# Interface edits in a minibinder designed against NusA

The target was the probable transcription termination protein NusA from Candidatus Naiadarchaeales.

Target sequence: MAERKFDTESLRYIAALENTTGAEVKDCIVNDNTIFYVVREGHLGTAIGKGGLNVKRLSTKLGKKLHLVELHNDPVQFTKNLLAGVTVENITLKEDVKEDGRKRWIIIEADNKNRGTILGKGGKNIEMIKALLKRHHEIEDVIVR

Starting binder sequence: DPELDDLDREAVEAFDAAERGGDEAAIREALRQLKERIDRRDPDDSWFAEMMADHAISVLNRRQ

Predicted structure:
């Protein structure tokens, strides 16, 4: 897994969640008014805190919405974690071996209604999903059909 | 707590119940009703409740 470098703003957001909650943050993406946190597997409850107070208080302090997801060592399960609350028909990991190496991609199958949710406005949601799957699982592409 | 409204509290309760292995049918019906109430609110005011409801659904789906 490639070493990640975070800019100063992301480091501040990471520290804020870790210091407030004790959860280990594995990645952090800031998108407009939302901070997307990837936390260590098993740390979602810790990050949320009793009654959800950690998240709400931190949101108020930082002036941003917070979105939390658990990392998982299985790329299909991590894709499911990224798609919390979305109905999908199937998620498949594909792999093709070429002369220069291995290519891996994810296929998400969903009906028209849920495909729109997965893509998000202007494709912003699927681009975040692709970025996280590339960073954490070396997935080169995500196809929604 | 003054930072949590009724929707937030109900969503967290549904998530906690799902994680404890509570009655799936009851939790799904509570979530269905909760999502309808969330959809009638300004998304800027309901984002936390929606996130918690979405996580609760995902916990239930993994138990199948």
């Amino acid at each position: 897994m490639a070493e990640r470098k975070f800019d100063t703003e992301s480091l501040r957001y990471i520290a804020a969640l870790e210091n407030t909650t004790g959860a280990e943050v594995k990645d952090c993406i800031v998108n407009d008014n939302t901070i997307f946190y990837v936390v260590r597997e098993g740390h979602l409850g810790t990050a949320i805190g009793k009654g959800g107070l950690n998240v709400k208080r931190l949101s108020t302090k930082l002036g941003k919405k917070l979105h939390l997801v658990e990392l998982h060592n299985d790329p299909v399960q991590f894709t499911k974690n990224l798609l919390a609350g979305v109905t999908v028909e199937n998620i498949t990991l594909k792999e093709d071996v070429k002369e220069d190496g291995r290519k891996r991609w994810i296929i998400i199958e969903a009906d028209n209604k849920n495909r729109g949710t997965i893509l998000g406005k202007g494709g912003k949601n699927i681009e975040m999903i692709k970025a996280l799957l590339k960073r954490h699982h070396e997935i080169e592409d995500v196809i929604v059909r | 707590d003054p930072e949590l409204d009724d929707l937030d509290r109900e969503a967290v309760e549904a998530f906690d119940a799902a994680e404890r292995g509570g009655d799936e049918a009851a939790i799904r019906e509570a979530l269905r009703q909760l999502k309808e109430r969330i959809d009638r609110r300004d998304p800027d005011d309901s984002w936390f409740a929606e996130m918690m409801a979405d996580h609760a659904i995902s916990v239930l789906n993994r138990r199948q």

Every structure and binding outcome described here was computed, and none came from an experiment.

## Helix 1 and the far end of helix 3

The first variant combined D8→E and D54→Y, which appeared to impair predicted binding relative to the starting design, the initial baseline. In binder helix 1, E8 kept the salt bridge that D8 had made with target K56. In helix 3, Y54 lay against the target loop residues A84 and G85, as D54 had. Elsewhere, binder L4 lost target L53 and K56, and binder M51 exchanged target H67 for V55. The contacts at the edited sites did not explain the decline.

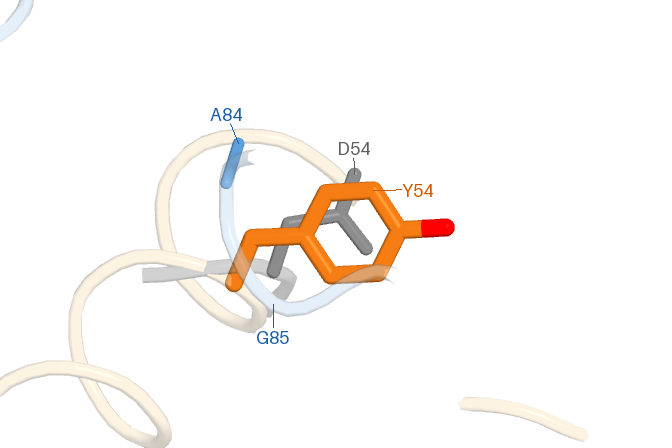
D54→Y beside target A84 and G85, with the old side chain in gray, the new one in orange and target residues in blue. Dashes in these pictures mark polar contacts in a single prediction; the discussion ignores those that don't recur across predictions.

Once D8→A and S58→I were made, the modelled interaction was undermined. Binder I58 settled against target A84, which serine had only grazed, and binder R62 gained a salt bridge with target E70. However, the short, uncharged A8 could not pair with target K56, and binder L4 again lost its packing. The missing charge pair may have outweighed the gains, although neither edit was tested alone.

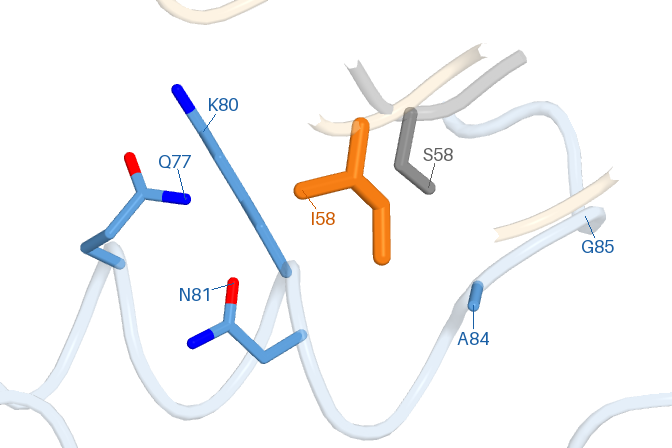
S58→I with target Q77, K80, N81, A84 and G85.

With E3→T and L4→K in helix 1, the binder was predicted to be on par with the baseline, which was retained. T3 gave up the glutamate's marginal contacts with target L53, K56 and R57. K4 replaced leucine's packing against target L53 and K56 with a positive charge close to that of K56. Tolerance of this normally unfavorable pairing suggested that the start of helix 1 contributed little.

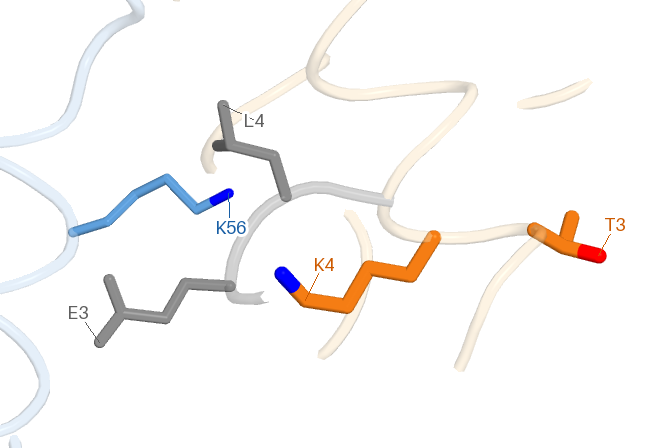
L4→K and E3→T near target K56, with the old binder superimposed on the new pose.

Compared with the baseline, E3→Q and D8→Y produced looser predicted binding. Q3 made no lasting contact, while Y8 rested against target K56 without the salt bridge. Binder F48 lost its contact with that lysine, and binder L4 also disengaged. An aromatic ring can cover the hydrocarbon part of a lysine, but here it seemed a poor substitute for a complementary charge.

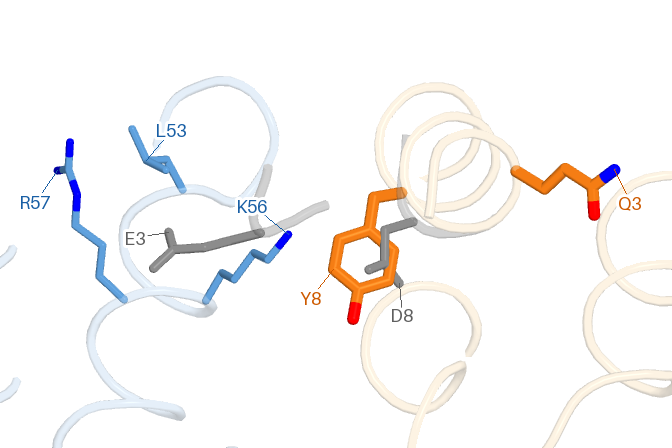
D8→Y and E3→Q with target L53, K56 and R57.

## The target strand at K65–L68 and the neighboring helix

D44→L and I57→A, both in helix 3, rendered the binder far less potent in predicted binding. In the baseline, D44 formed a salt bridge with K65 on the target strand, and I57 covered target G85. The variant could not be placed reliably on the target, so its contacts were unknown. Removal of the charge, loss of nonpolar bulk or both could have been responsible.

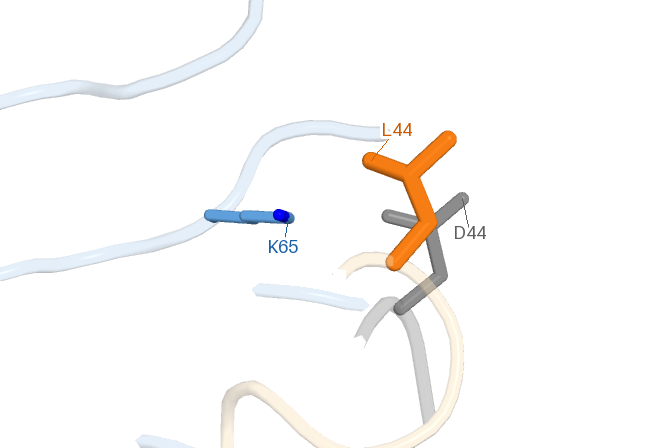
D44→L beside target K65.

D8→R and V12→N appeared to impair modelled binding severely. Arginine reversed the charge that had paired with target K56 and found no stable partner, while the polar N12 stayed against target G51, as valine had. The binder shifted, bringing its M51, M52 and H55 against target V55, G52 and I48, respectively, while its L4 lost its packing and M51 left target H67. Repulsion from K56 plausibly contributed.

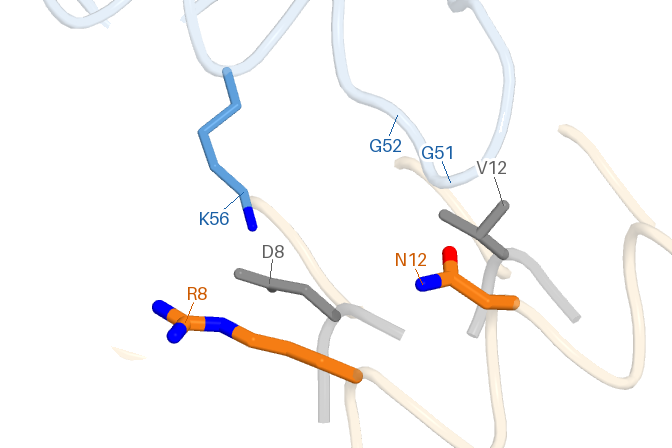
V12→N and D8→R with target G51, G52 and K56.

Once W47→A and S58→K were introduced into helix 3, the computed interaction was greatly weakened. W47 had spanned target S59, K65 and L66, bridging a helix and the strand, whereas S58 had only brushed target A84 and G85. No dependable binding arrangement emerged. Removal of the broad indole ring was the more obvious explanation, but an effect of the new lysine could not be excluded.

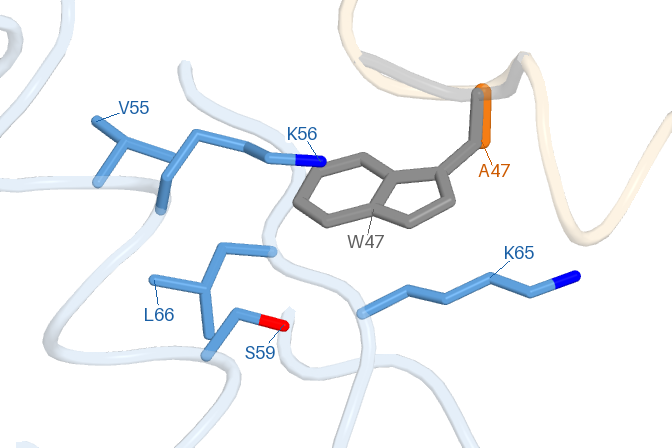
W47→A, superimposed on the earlier design's pose, with target V55, K56, S59, K65 and L66.

With W47→Y and H55→W, the design was predicted to be a much poorer binder than the baseline. Y47 formed a hydrogen bond with target S59 and still touched K65, but no longer reached L66. W55 kept histidine's contact with target L44 and its hydrogen bond to the L68 backbone, and added packing against I48, V55 and L68. The pose moved: binder M51 lost target L68, binder L4 disengaged, and binder R62 paired with target E70. The larger ring at position 55 may have gained its contacts at the expense of the surrounding fit.

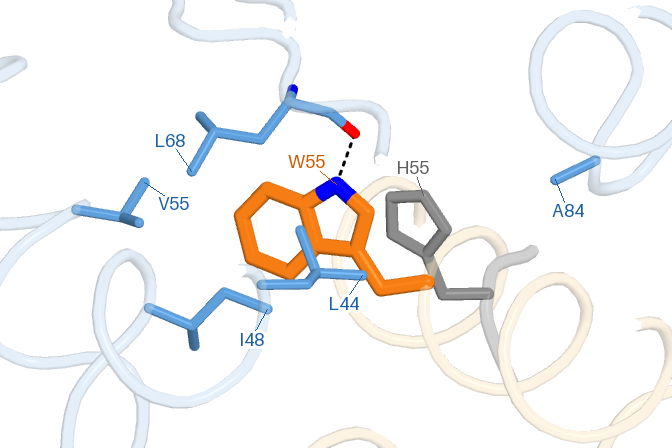
H55→W among target L44, I48, V55, L68 and A84.

## The edges and center of the interface

Relative to the baseline, L4→Q and R62→I produced far looser predicted binding. These residues lay near opposite ends of the binder chain, L4 against target L53 and K56, and R62 just within reach of target Q77 and N81. The variant's position on the target was uncertain, and such peripheral contacts did not account for so large a decline.

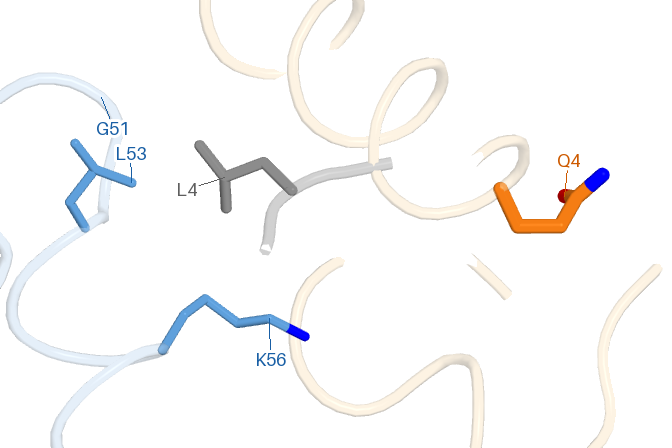
L4→Q, overlaid on the earlier design's pose, with target G51, L53 and K56.

M51→Q and D54→V rendered the binder about as potent as the baseline in predicted binding, and were not carried forward. In helix 3, M51 had rested on target H67 and L68. Q51 kept the H67 contact and formed hydrogen bonds with the backbone of L66 and L68, while V54 retained aspartate's contacts with target A84 and G85. Binder F15 gained target G45, and binder L4 lost its packing. The amide's bonds to the strand may have compensated for the lost nonpolar contact.

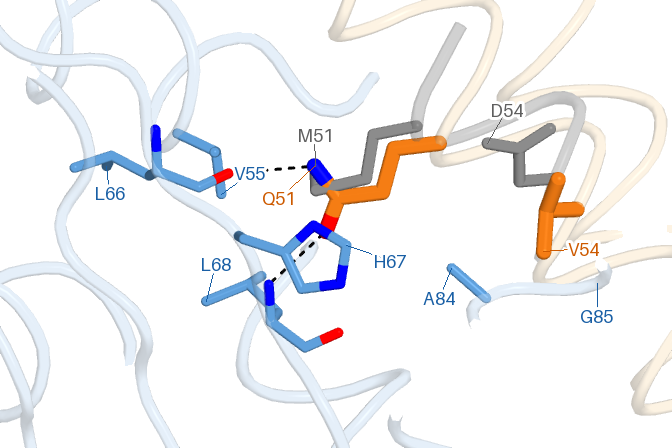
M51→Q and D54→V with target V55, L66, H67, L68, A84 and G85.

D1→A and F48→M appeared to impair computed binding sharply. At the binder's N terminus, D1 had formed a salt bridge with target R57, and in helix 3, F48 had covered target G52, V55 and K56. The variant had no well-defined placement. A flat ring can lie close over a glycine, and flexible methionine may have filled that space poorly, though the charge pair was removed at the same time.

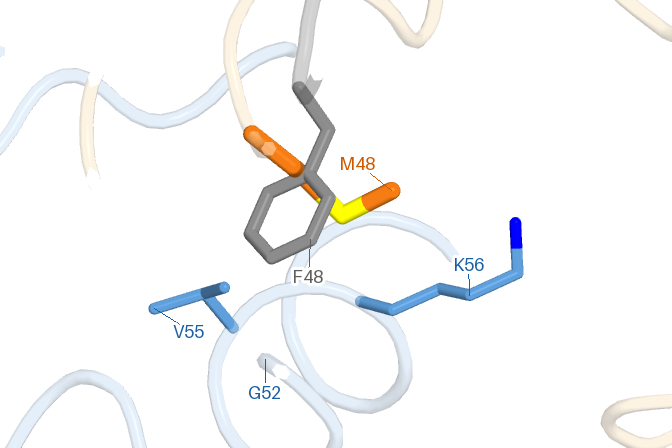
F48→M with target G52, V55 and K56.

Once L4→M and D44→V were made, the predicted interaction was strongly undermined. Methionine preserved the nonpolar character of the residue facing target L53 and K56, but valine removed the charge that had paired with target K65. The new contacts could not be assigned with confidence. Together with the earlier D44→L variant, this suggested a need for aspartate at position 44, without isolating it.

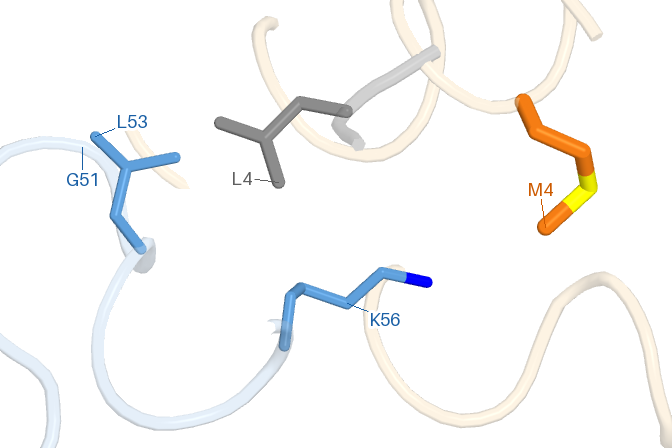
L4→M, placed on the earlier design's pose, with target G51, L53 and K56.

## Target I48 and the glycine-rich loop

With V12→Y and M51→F, the design was predicted to be a better binder, and it became the new baseline. V12 had touched only target G51, whereas Y12 extended across I48, K50, G51 and G52 and formed a hydrogen bond with the G51 backbone. F51 kept methionine's contacts with target H67 and L68 and also reached I48. Glycines leave a loop's backbone accessible, which probably suited tyrosine, and both rings may have helped bury I48. The gain belonged to the pair, and it came despite the loss of binder L4's packing.

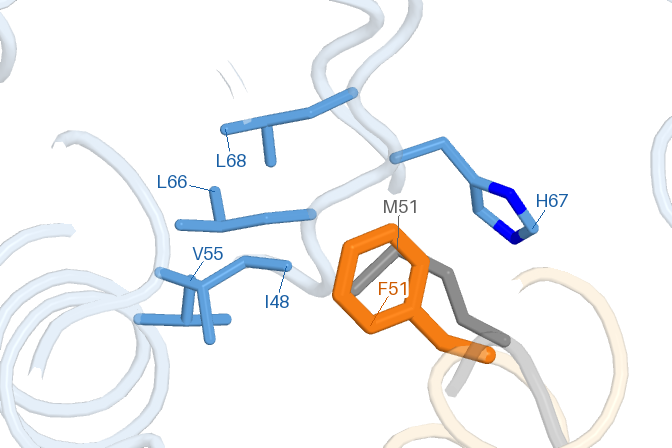
M51→F with target I48, V55, L66, H67 and L68.

Compared with this new baseline, Y12→H and W47→Q produced much looser modelled binding. Y12 had covered target I48 and the adjoining loop, and W47 had contacted target V55, S59, K65 and L66. No trustworthy pose was obtained with the smaller, more polar replacements. Shrinking both aromatic side chains probably removed too much packing surface.

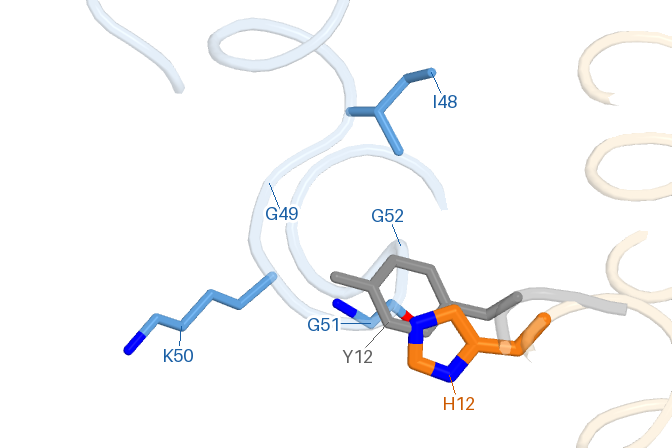
Y12→H with target I48, G49, K50, G51 and G52.

F15→Q and R62→M rendered the binder far less potent in computed binding. In helix 1, F15 had leaned on target I48, but Q15 held no consistent contact. M62 remained peripheral, skimming target Q77 and N81 where arginine had skimmed Q77. Binder Y12 also lost target I48, and binder H55 lost its hydrogen bond to the target L68 backbone. F15 may therefore have supported neighboring contacts as well as making its own.

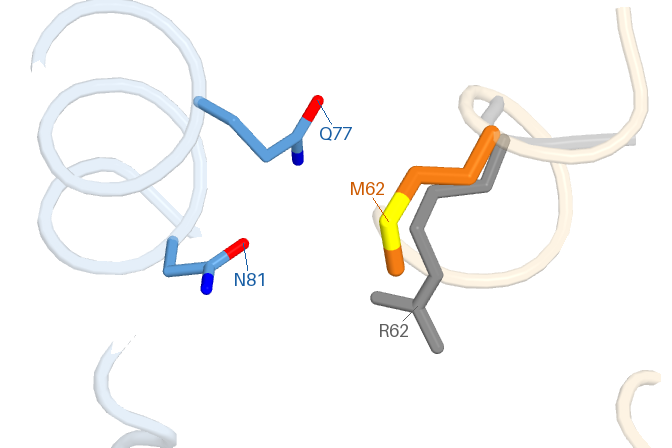
R62→M near target Q77 and N81.

## The target loop at A84 and G85

D54→N and S58→A appeared to improve predicted binding, and both were kept. N54 preserved aspartate's packing against target A84 and G85, along with a main-chain hydrogen bond to G85. In the baseline, binder S58 had formed a hydrogen bond with the G85 backbone, and A58 traded this for packing against A84. A neutral amide and a methyl group may be less costly to bury against this uncharged loop than a carboxylate and a hydroxyl, although their separate effects were unresolved.

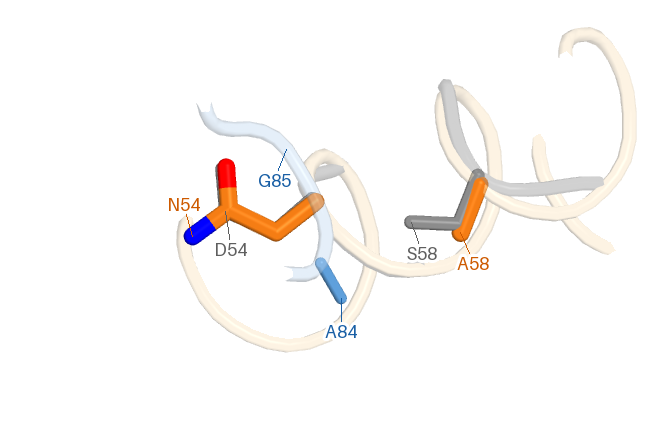
D54→N and S58→A with target A84 and G85.

## The whole interface

The best design carried V12→Y, M51→F, D54→N and S58→A, and was predicted to bind far better than the starting design, with a confidently modelled interface.

Final binder sequence: DPELDDLDREAYEAFDAAERGGDEAAIREALRQLKERIDRRDPDDSWFAEFMANHAIAVLNRRQ

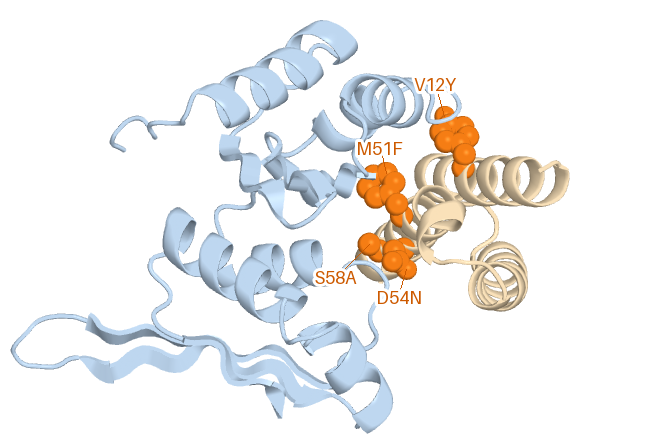
The final complex, with the target in pale blue, the binder in pale orange and the side chains that differ from the start as orange spheres.

The predictions favored an aromatic core over the target's nonpolar surface and glycine-rich loop. Binder Y12, F15, F51 and M52 converged on target I48, while binder W47, F48 and F51 surrounded target V55. Hydrogen bonds ran from binder Y12 and H55 to the target backbone at G51 and L68, and the binder aspartates D8 and D44 paired with target K56 and K65. At target A84 and G85, the preferred binder combination was neutral N54, nonpolar I57 and small A58.

Because all edits came in pairs, preferences at single positions remained inferences. The predictions disfavored variants that replaced binder D8, even with glutamate, made D44 nonpolar, reduced or removed the rings at positions 12, 15, 47 and 48, or enlarged H55 to tryptophan. Variants with tyrosine at position 54 or a larger residue at 58 also fared poorly, whereas packing by binder L4 appeared dispensable.